Client: Which surface of the target does this binder cover?

Consultant: It covers exposed strands and neighboring helices and loops of a Bacteroidota YqgE/AlgH family protein, where hydrophobic patches lie among acidic side chains. Every structure and binding outcome here comes from computation, not experiment.

Client: The target sequence is: MRQSTEHRIQRGQVLLAHPLLEDQNFQQSVILLADHDEQGTVGFVLNDPLEYTLPQALEGAWPALPLHVGGPVDQDSLFYLHCRPDLIPGAHSIDGFLHWGGEYDVMHEMLTRGLLHAGHIRFFAGYSGWSPNQLNQEIDEGSWAIIPGNTVNCLSYQADLYQALKGHLPPDFRLWSNAPKEPTLN

The starting 65-residue minibinder is: DDYFRGVRYLFFILRFRNGTVVYRFLDDDDEVVTVILDPDGNLLRFTRIDAEDDLFVRMYLRRRR

Folding the sequences together gives this model.
Amino acid sequence: MRQSTEHRIQRGQVLLAHPLLEDQNFQQSVILLADHDEQGTVGFVLNDPLEYTLPQALEGAWPALPLHVGGPVDQDSLFYLHCRPDLIPGAHSIDGFLHWGGEYDVMHEMLTRGLLHAGHIRFFAGYSGWSPNQLNQEIDEGSWAIIPGNTVNCLSYQADLYQALKGHLPPDFRLWSNAPKEPTLN
Amino acid sequence: DDYFRGVRYLFFILRFRNGTVVYRFLDDDDEVVTVILDPDGNLLRFTRIDAEDDLFVRMYLRRRR
Repeated sequence: MRQSTEHRIQRGQVLLAHPLLEDQNFQQSVILLADHDEQGTVGFVLNDPLEYTLPQALEGAWPALPLHVGGPVDQDSLFYLHCRPDLIPGAHSIDGFLHWGGEYDVMHEMLTRGLLHAGHIRFFAGYSGWSPNQLNQEIDEGSWAIIPGNTVNCLSYQADLYQALKGHLPPDFRLWSNAPKEPTLN
Repeated sequence: DDYFRGVRYLFFILRFRNGTVVYRFLDDDDEVVTVILDPDGNLLRFTRIDAEDDLFVRMYLRRRR
């Protein structure tokens, strides 16, 4: 992890997209950084819901939990964020409370047995990925603001999450959020 | 079929209600394999990439220690 000023990247942080970012995958996105090292960064978009719950998409004894798009990479794959490493072996800690992954068959069994439920676990199709130095470059270019992860309840869906977090944007980001569609002549 | 040779670690099996099945695993050659089958068992997609070239799997495997 680099020792820099405002652009230090750590797992457990949350990214807020610049208000004017027009990338269709990340417009007004809130992204939890699940992991970061010198090889890159992976995260999950927290505020891009799919129209389906798990049992509407998947066979098996899935509870009616929502599914979100976590990012553009591997959208045919299922990823999960949870707080129950005691129930899901092989999970990776994000910040001591939040974890990602773990043994799929065990996770599914814990859901089927009713030991995991809403509030414990959240599901994503796909993930967001950055190559080495890519996220640092995007932050330097002003595409993202970093906020502490404990500002956000990452295990529950909140409609209008980006809007709720706008107060955490740096002042220069907030100035641009009010820019007119067409510049004023003169 | 031979798509499933040498499964070392299974990431998941997703069985979609439309009958599509998605498998994702690490094989014995350290390749990340994704197999997608249609409801009749015909191959829709097959990918194999070096685990070192899959950012998520590379970071996942590094944290398992």

Would changing the binder's R to K at position 17 disrupt binding?

Consultant: No, predicted binding looks undisturbed. This loop residue keeps its hydrogen bonds to the backbone of target P55 and A57, while losing one to L58 and its contact with E59. The starting design remains the incumbent, the best so far, which only an improvement replaces.

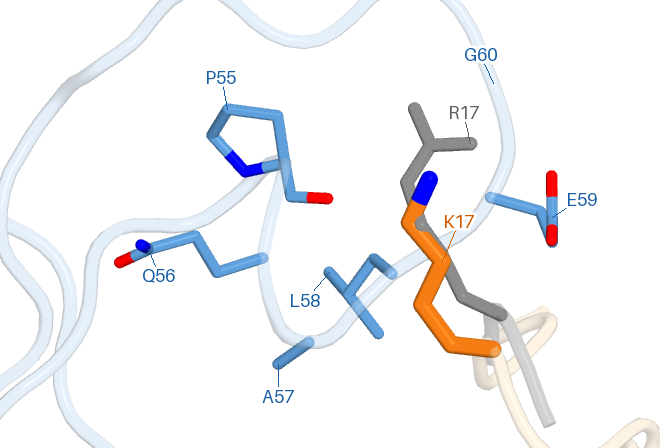
R to K at position 17, with the old side chain gray, the new orange, and target residues including P55, A57 and E59 blue. Only one of the repeated predictions is pictured each time, with dashes for its possible hydrogen bonds; some don't hold up in repeat predictions, and the text doesn't count them.

Client: Is the mutant with F to I at position 16 a poorer binder than the incumbent?

Consultant: Yes, it is predicted to be poorer. On the binder's first strand, F16 rests against target L58, which isoleucine hardly reaches. Binder L14 also loses that contact, so the ring may help seat the strand.

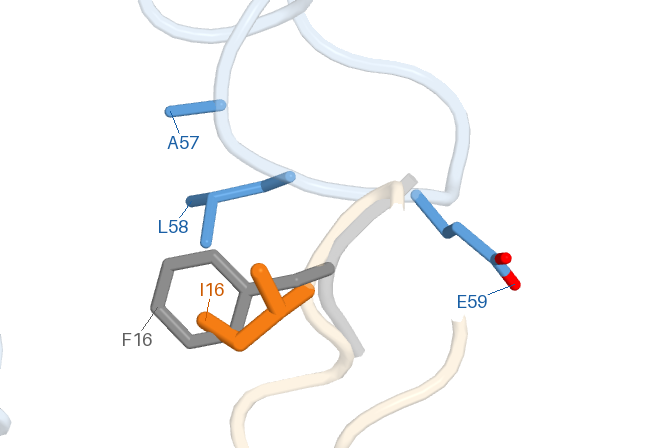
F to I at position 16, beside target A57, L58 and E59.

Client: Which direction does binding move with I to L at position 13, R to E at 45, R to A at 62 and R to Q at 63?

Consultant: Sharply downward in the prediction, with no reliable placement of the binder. The three arginines form salt bridges to target D76, D37 and D35, respectively. Removing them plausibly hurts on this acidic surface, though no change is isolated.

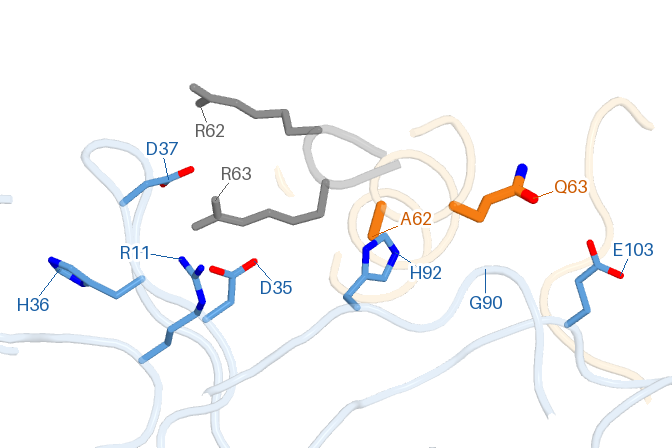
R to Q at position 63 and R to A at 62, overlaid on the earlier pose near target D35, D37 and H92.

Client: Does L to Y at position 14 leave affinity intact?

Consultant: No, predicted affinity drops steeply. The first strand's L14 nestles among target L58, S77, L78 and Y104. Tyrosine may be too bulky there, but the mutant's pose is too uncertain to tell.

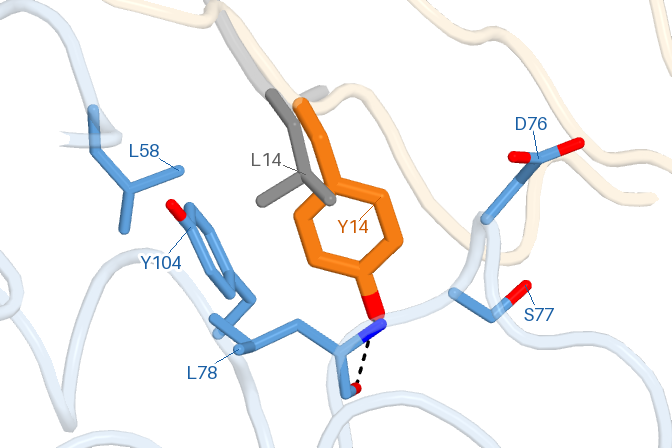
L to Y at position 14, among target L58, L78 and Y104.

Client: So if I introduce Y to F at position 9, I to V at 13, R to Y at 17 and R to A at 45, does binding go down?

Consultant: Yes, predicted binding falls a long way, and no dependable complex emerges. Losing arginine's hydrogen bonds to target P55 and L58 could matter, as could losing the salt bridge to D76.

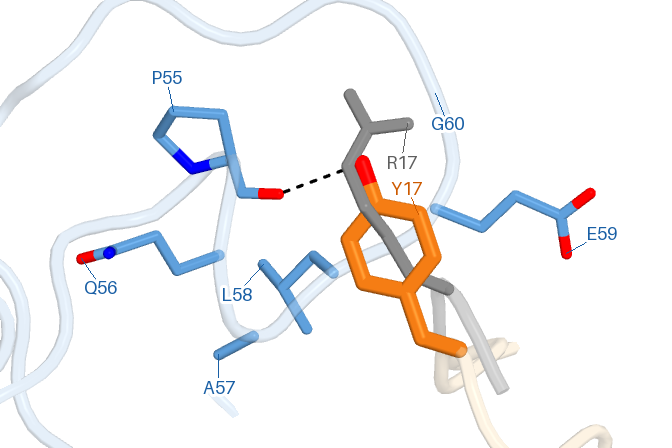
R to Y at position 17, near target P55, L58 and E59.

Client: Would Y to V at position 9, F to T at 12, L to E at 14 and R to E at 62 disrupt binding?

Consultant: Yes, modelled binding is severely disrupted, leaving the pose unresolved. One glutamate would enter a largely hydrophobic pocket and the other would face target D37, both likely unfavorable.

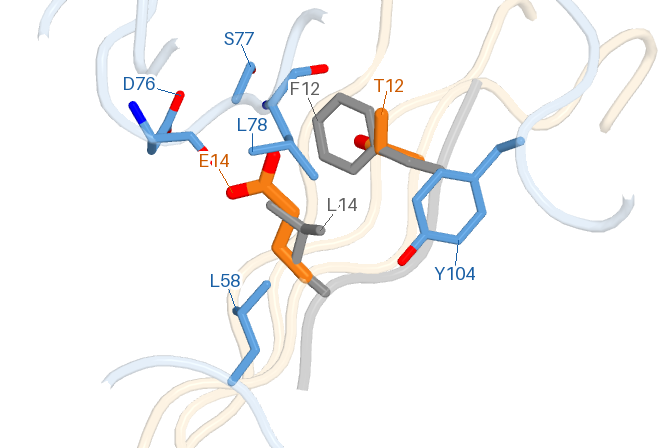
L to E at position 14 and F to T at 12, overlaid on the earlier pose near target S77, L78 and Y104.

Client: Is the mutant with F to Q at position 12 a poorer binder?

Consultant: No, it is predicted to bind better and becomes the incumbent. Glutamine keeps this first-strand position against target S77 and Y104, and adds packing and a backbone hydrogen bond at L78. Its amide offers a bond that phenylalanine cannot, which may explain the gain. Binder D54 also gains a hydrogen bond to target Y127.

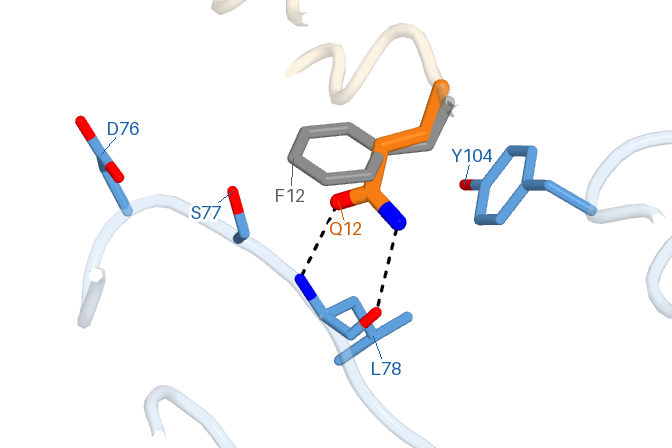
F to Q at position 12, beside target S77, L78 and Y104.

Client: Which way does binding move with L to I at position 14, T to N at 34, M to Q at 59 and Y to H at 60?

Consultant: Far downward, by prediction, with no trustworthy pose. In the incumbent's helix, M59 lies against target residues including H36 and V42, and Y60 against H92 and W100. More polar replacements may weaken that packing, while isoleucine's branching may fit poorly at 14.

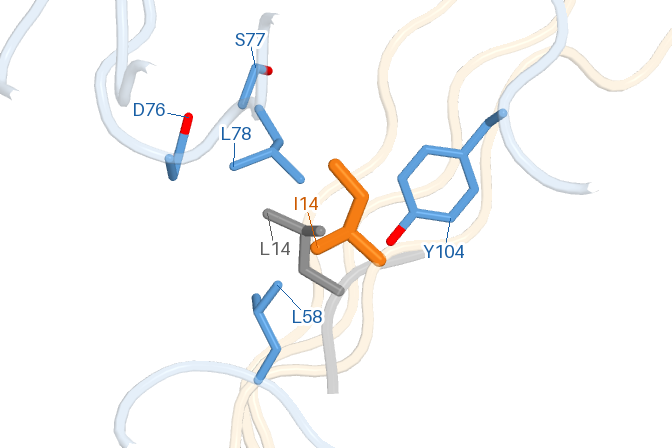
L to I at position 14, among target L58, L78 and Y104.

Client: Do R to V at position 15, R to K at 24, L to E at 55 and M to V at 59 leave affinity intact?

Consultant: No, computed affinity drops. The backbone bond from 15 to target E59 and the salt bridge from 24 to D74 survive, so the helix seems the likelier cause. There, E55 only grazes the target, and V59 trades methionine's broad contacts for target W100 alone.

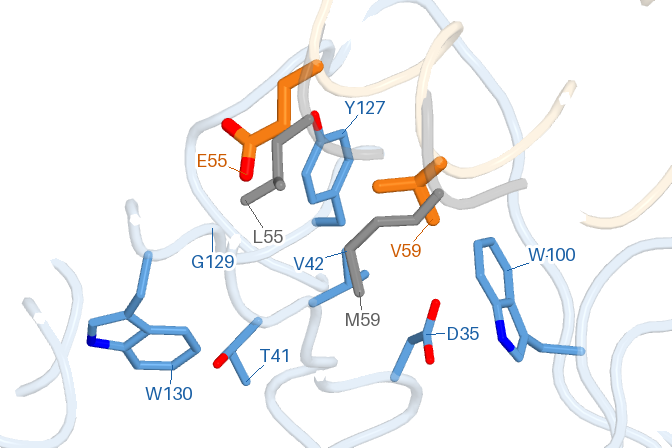
M to V at position 59 and L to E at 55, near target V42, W100 and W130.

Client: So with L to V at position 14 and R to E at 58, does binding go down?

Consultant: Yes, predicted binding drops greatly. Valine scarcely reaches target L58, L78 and Y104, suggesting it is too short. In the helix, E58 touches target Q39 but lacks arginine's hydrogen bond to it. Either change could contribute.

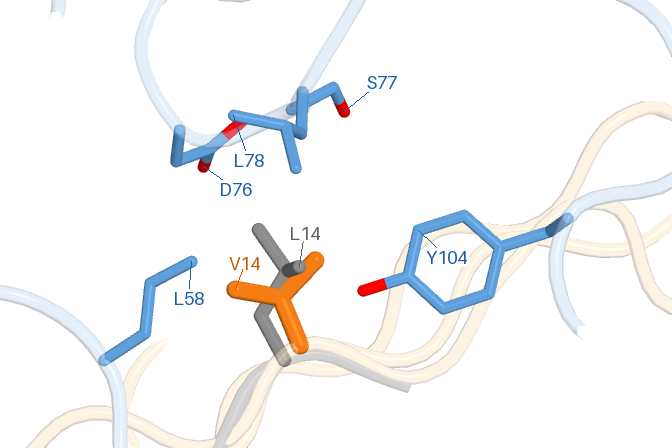
L to V at position 14, among target L58, L78 and Y104.

Client: Would R to K at position 17 with V to N at 22 disrupt binding?

Consultant: No, the pair enhances predicted binding, and both carry forward. Binder K17 gives up hydrogen bonds to target P55 and L58 but forms a salt bridge with E59. On the second strand, N22 hydrogen-bonds to the backbone of target D76, which valine only brushes. Lysine alone is neutral in the starting design, hinting that asparagine or the combination matters.

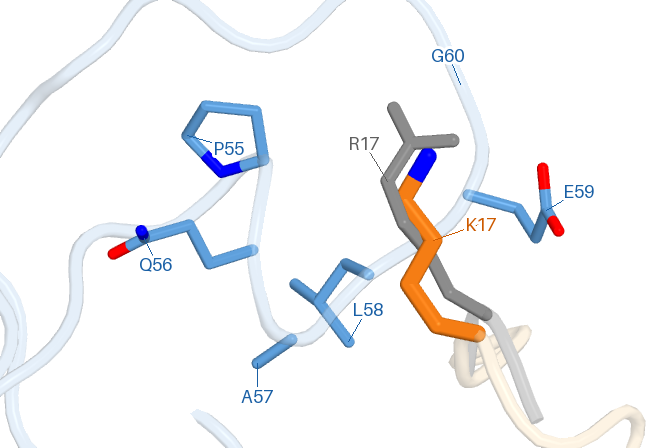
R to K at position 17, beside target A57, L58 and E59.

Client: Is the mutant with L to R at positions 14 and 55 a poorer binder?

Consultant: Yes, far poorer in the prediction, without a credible pose. Binder L14 fills the pocket by target L78, and L55 sits on target G40, V42 and G129. Long, charged side chains are probably hard to accommodate at one or both sites.

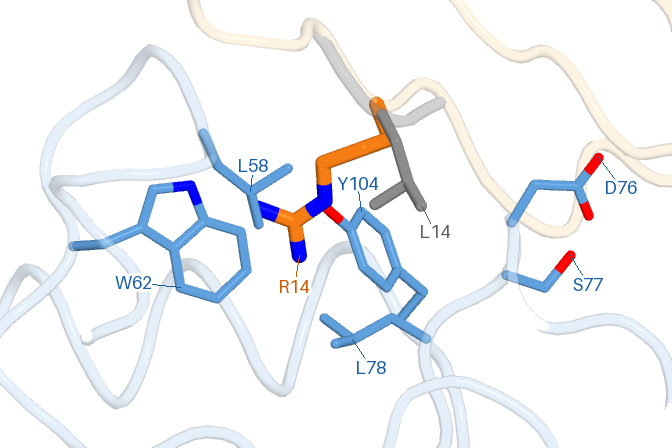
L to R at position 14, overlaid on the earlier pose near target L58, L78 and Y104.

Client: Which direction does binding move with R to K at position 24, I to K at 36 and L to N at 55?

Consultant: Upward, as modelled, and all three join the incumbent. Binder K24 keeps the salt bridge to target D74, while K36, on the third strand, adds one to D76. Binder N55 exchanges leucine's packing for a hydrogen bond to the backbone of target W130. Either new polar contact may help.

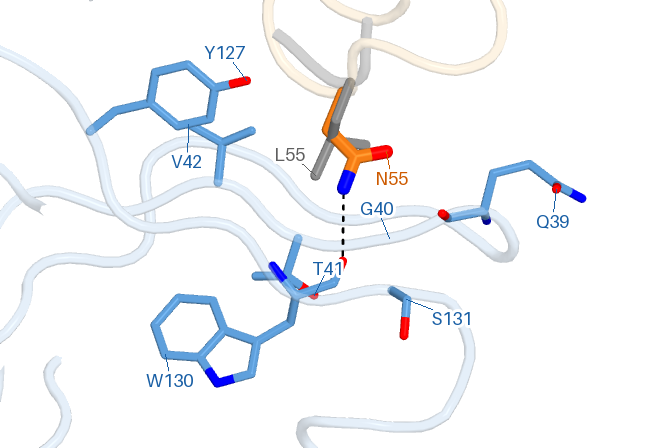
L to N at position 55, near target Q39, V42 and W130.

Client: Do F to L at position 16, D to F at 54 and R to Y at 65 leave affinity intact?

Consultant: No, expected affinity falls sharply. Binder L16 still meets target L58 but loses D76, and loop residue 54 loses its hydrogen bond to target Y127. Position 65 has no lasting contact either way, so the other two seem likelier causes.

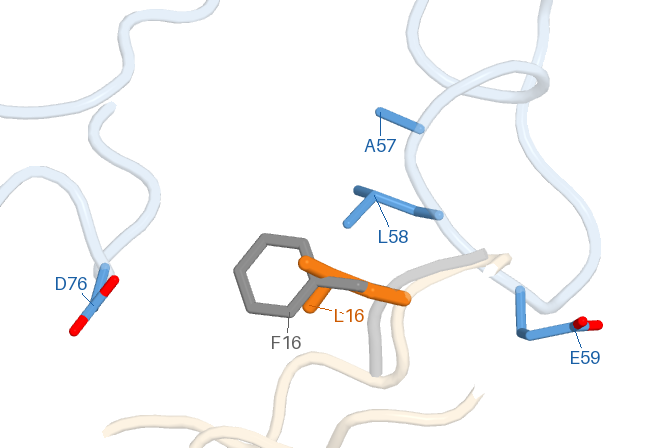
F to L at position 16, near target L58 and D76.

Client: So if I introduce R to K at position 45, A to V at 51, F to I at 56 and V to W at 57, does binding go down?

Consultant: No, predicted binding goes up, and all four are kept. In the helix, W57 lies against target F79 and hydrogen-bonds to D74, whereas valine makes no steady contact. Binder I56 retains target F79, W100 and Y127 and swaps V42 for F44. Binder K45 still pairs with target D76, and V51 stays off the interface. Tryptophan's large ring and NH donor plausibly suit this mixed patch, but its share is not isolated.

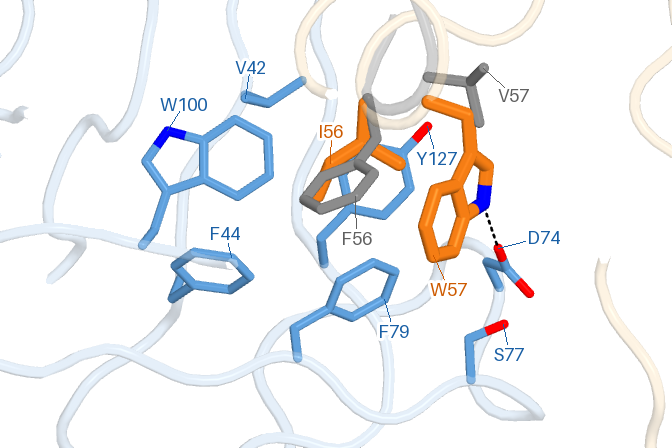
F to I at position 56 and V to W at 57, near target F44, D74, F79 and W100.

Client: Which design is best overall?

Consultant: This incumbent, which has a confidently modelled interface and is predicted to bind far better than the start: DDYFRGVRYLFQILRFKNGTVNYKFLDDDDEVVTVKLDPDGNLLKFTRIDVEDDNIWRMYLRRRR

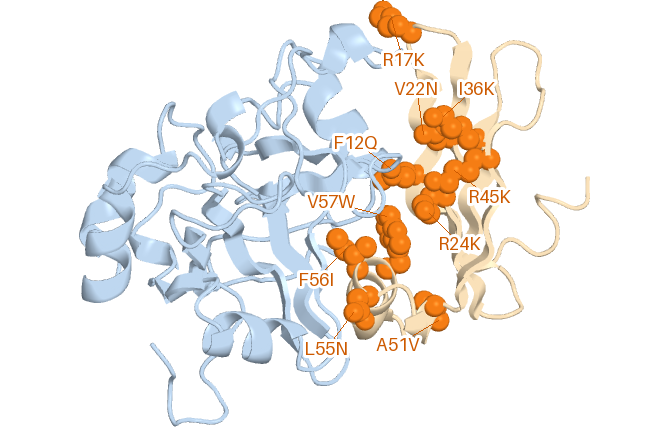
The whole final complex, with the target pale blue, the binder pale orange, and side chains that differ from the start as orange spheres.

Client: What does this target want from a binder?

Consultant: The predictions favor two packed regions. On the binder's first strand, they favor leucine at 14 against target L78 and Y104, phenylalanine at 16 against L58, and hydrogen-bonding glutamine at 12. In the helix, they favor hydrophobic or aromatic side chains at 56, 57, 59 and 60, covering target V42, F79 and W100.

Around these, the favored design places positive charges at 17, 24, 36, 45 and 62, facing target E59, D74, D76 and D37, while asparagines at 22 and 55 bond to the target's backbone.

The predictions argue against replacing binder L14, shrinking F16 or M59, or stripping positive charges opposite the target's acids. Most mutants combine changes, so the preferences at 12, 14 and 16 have the most direct support.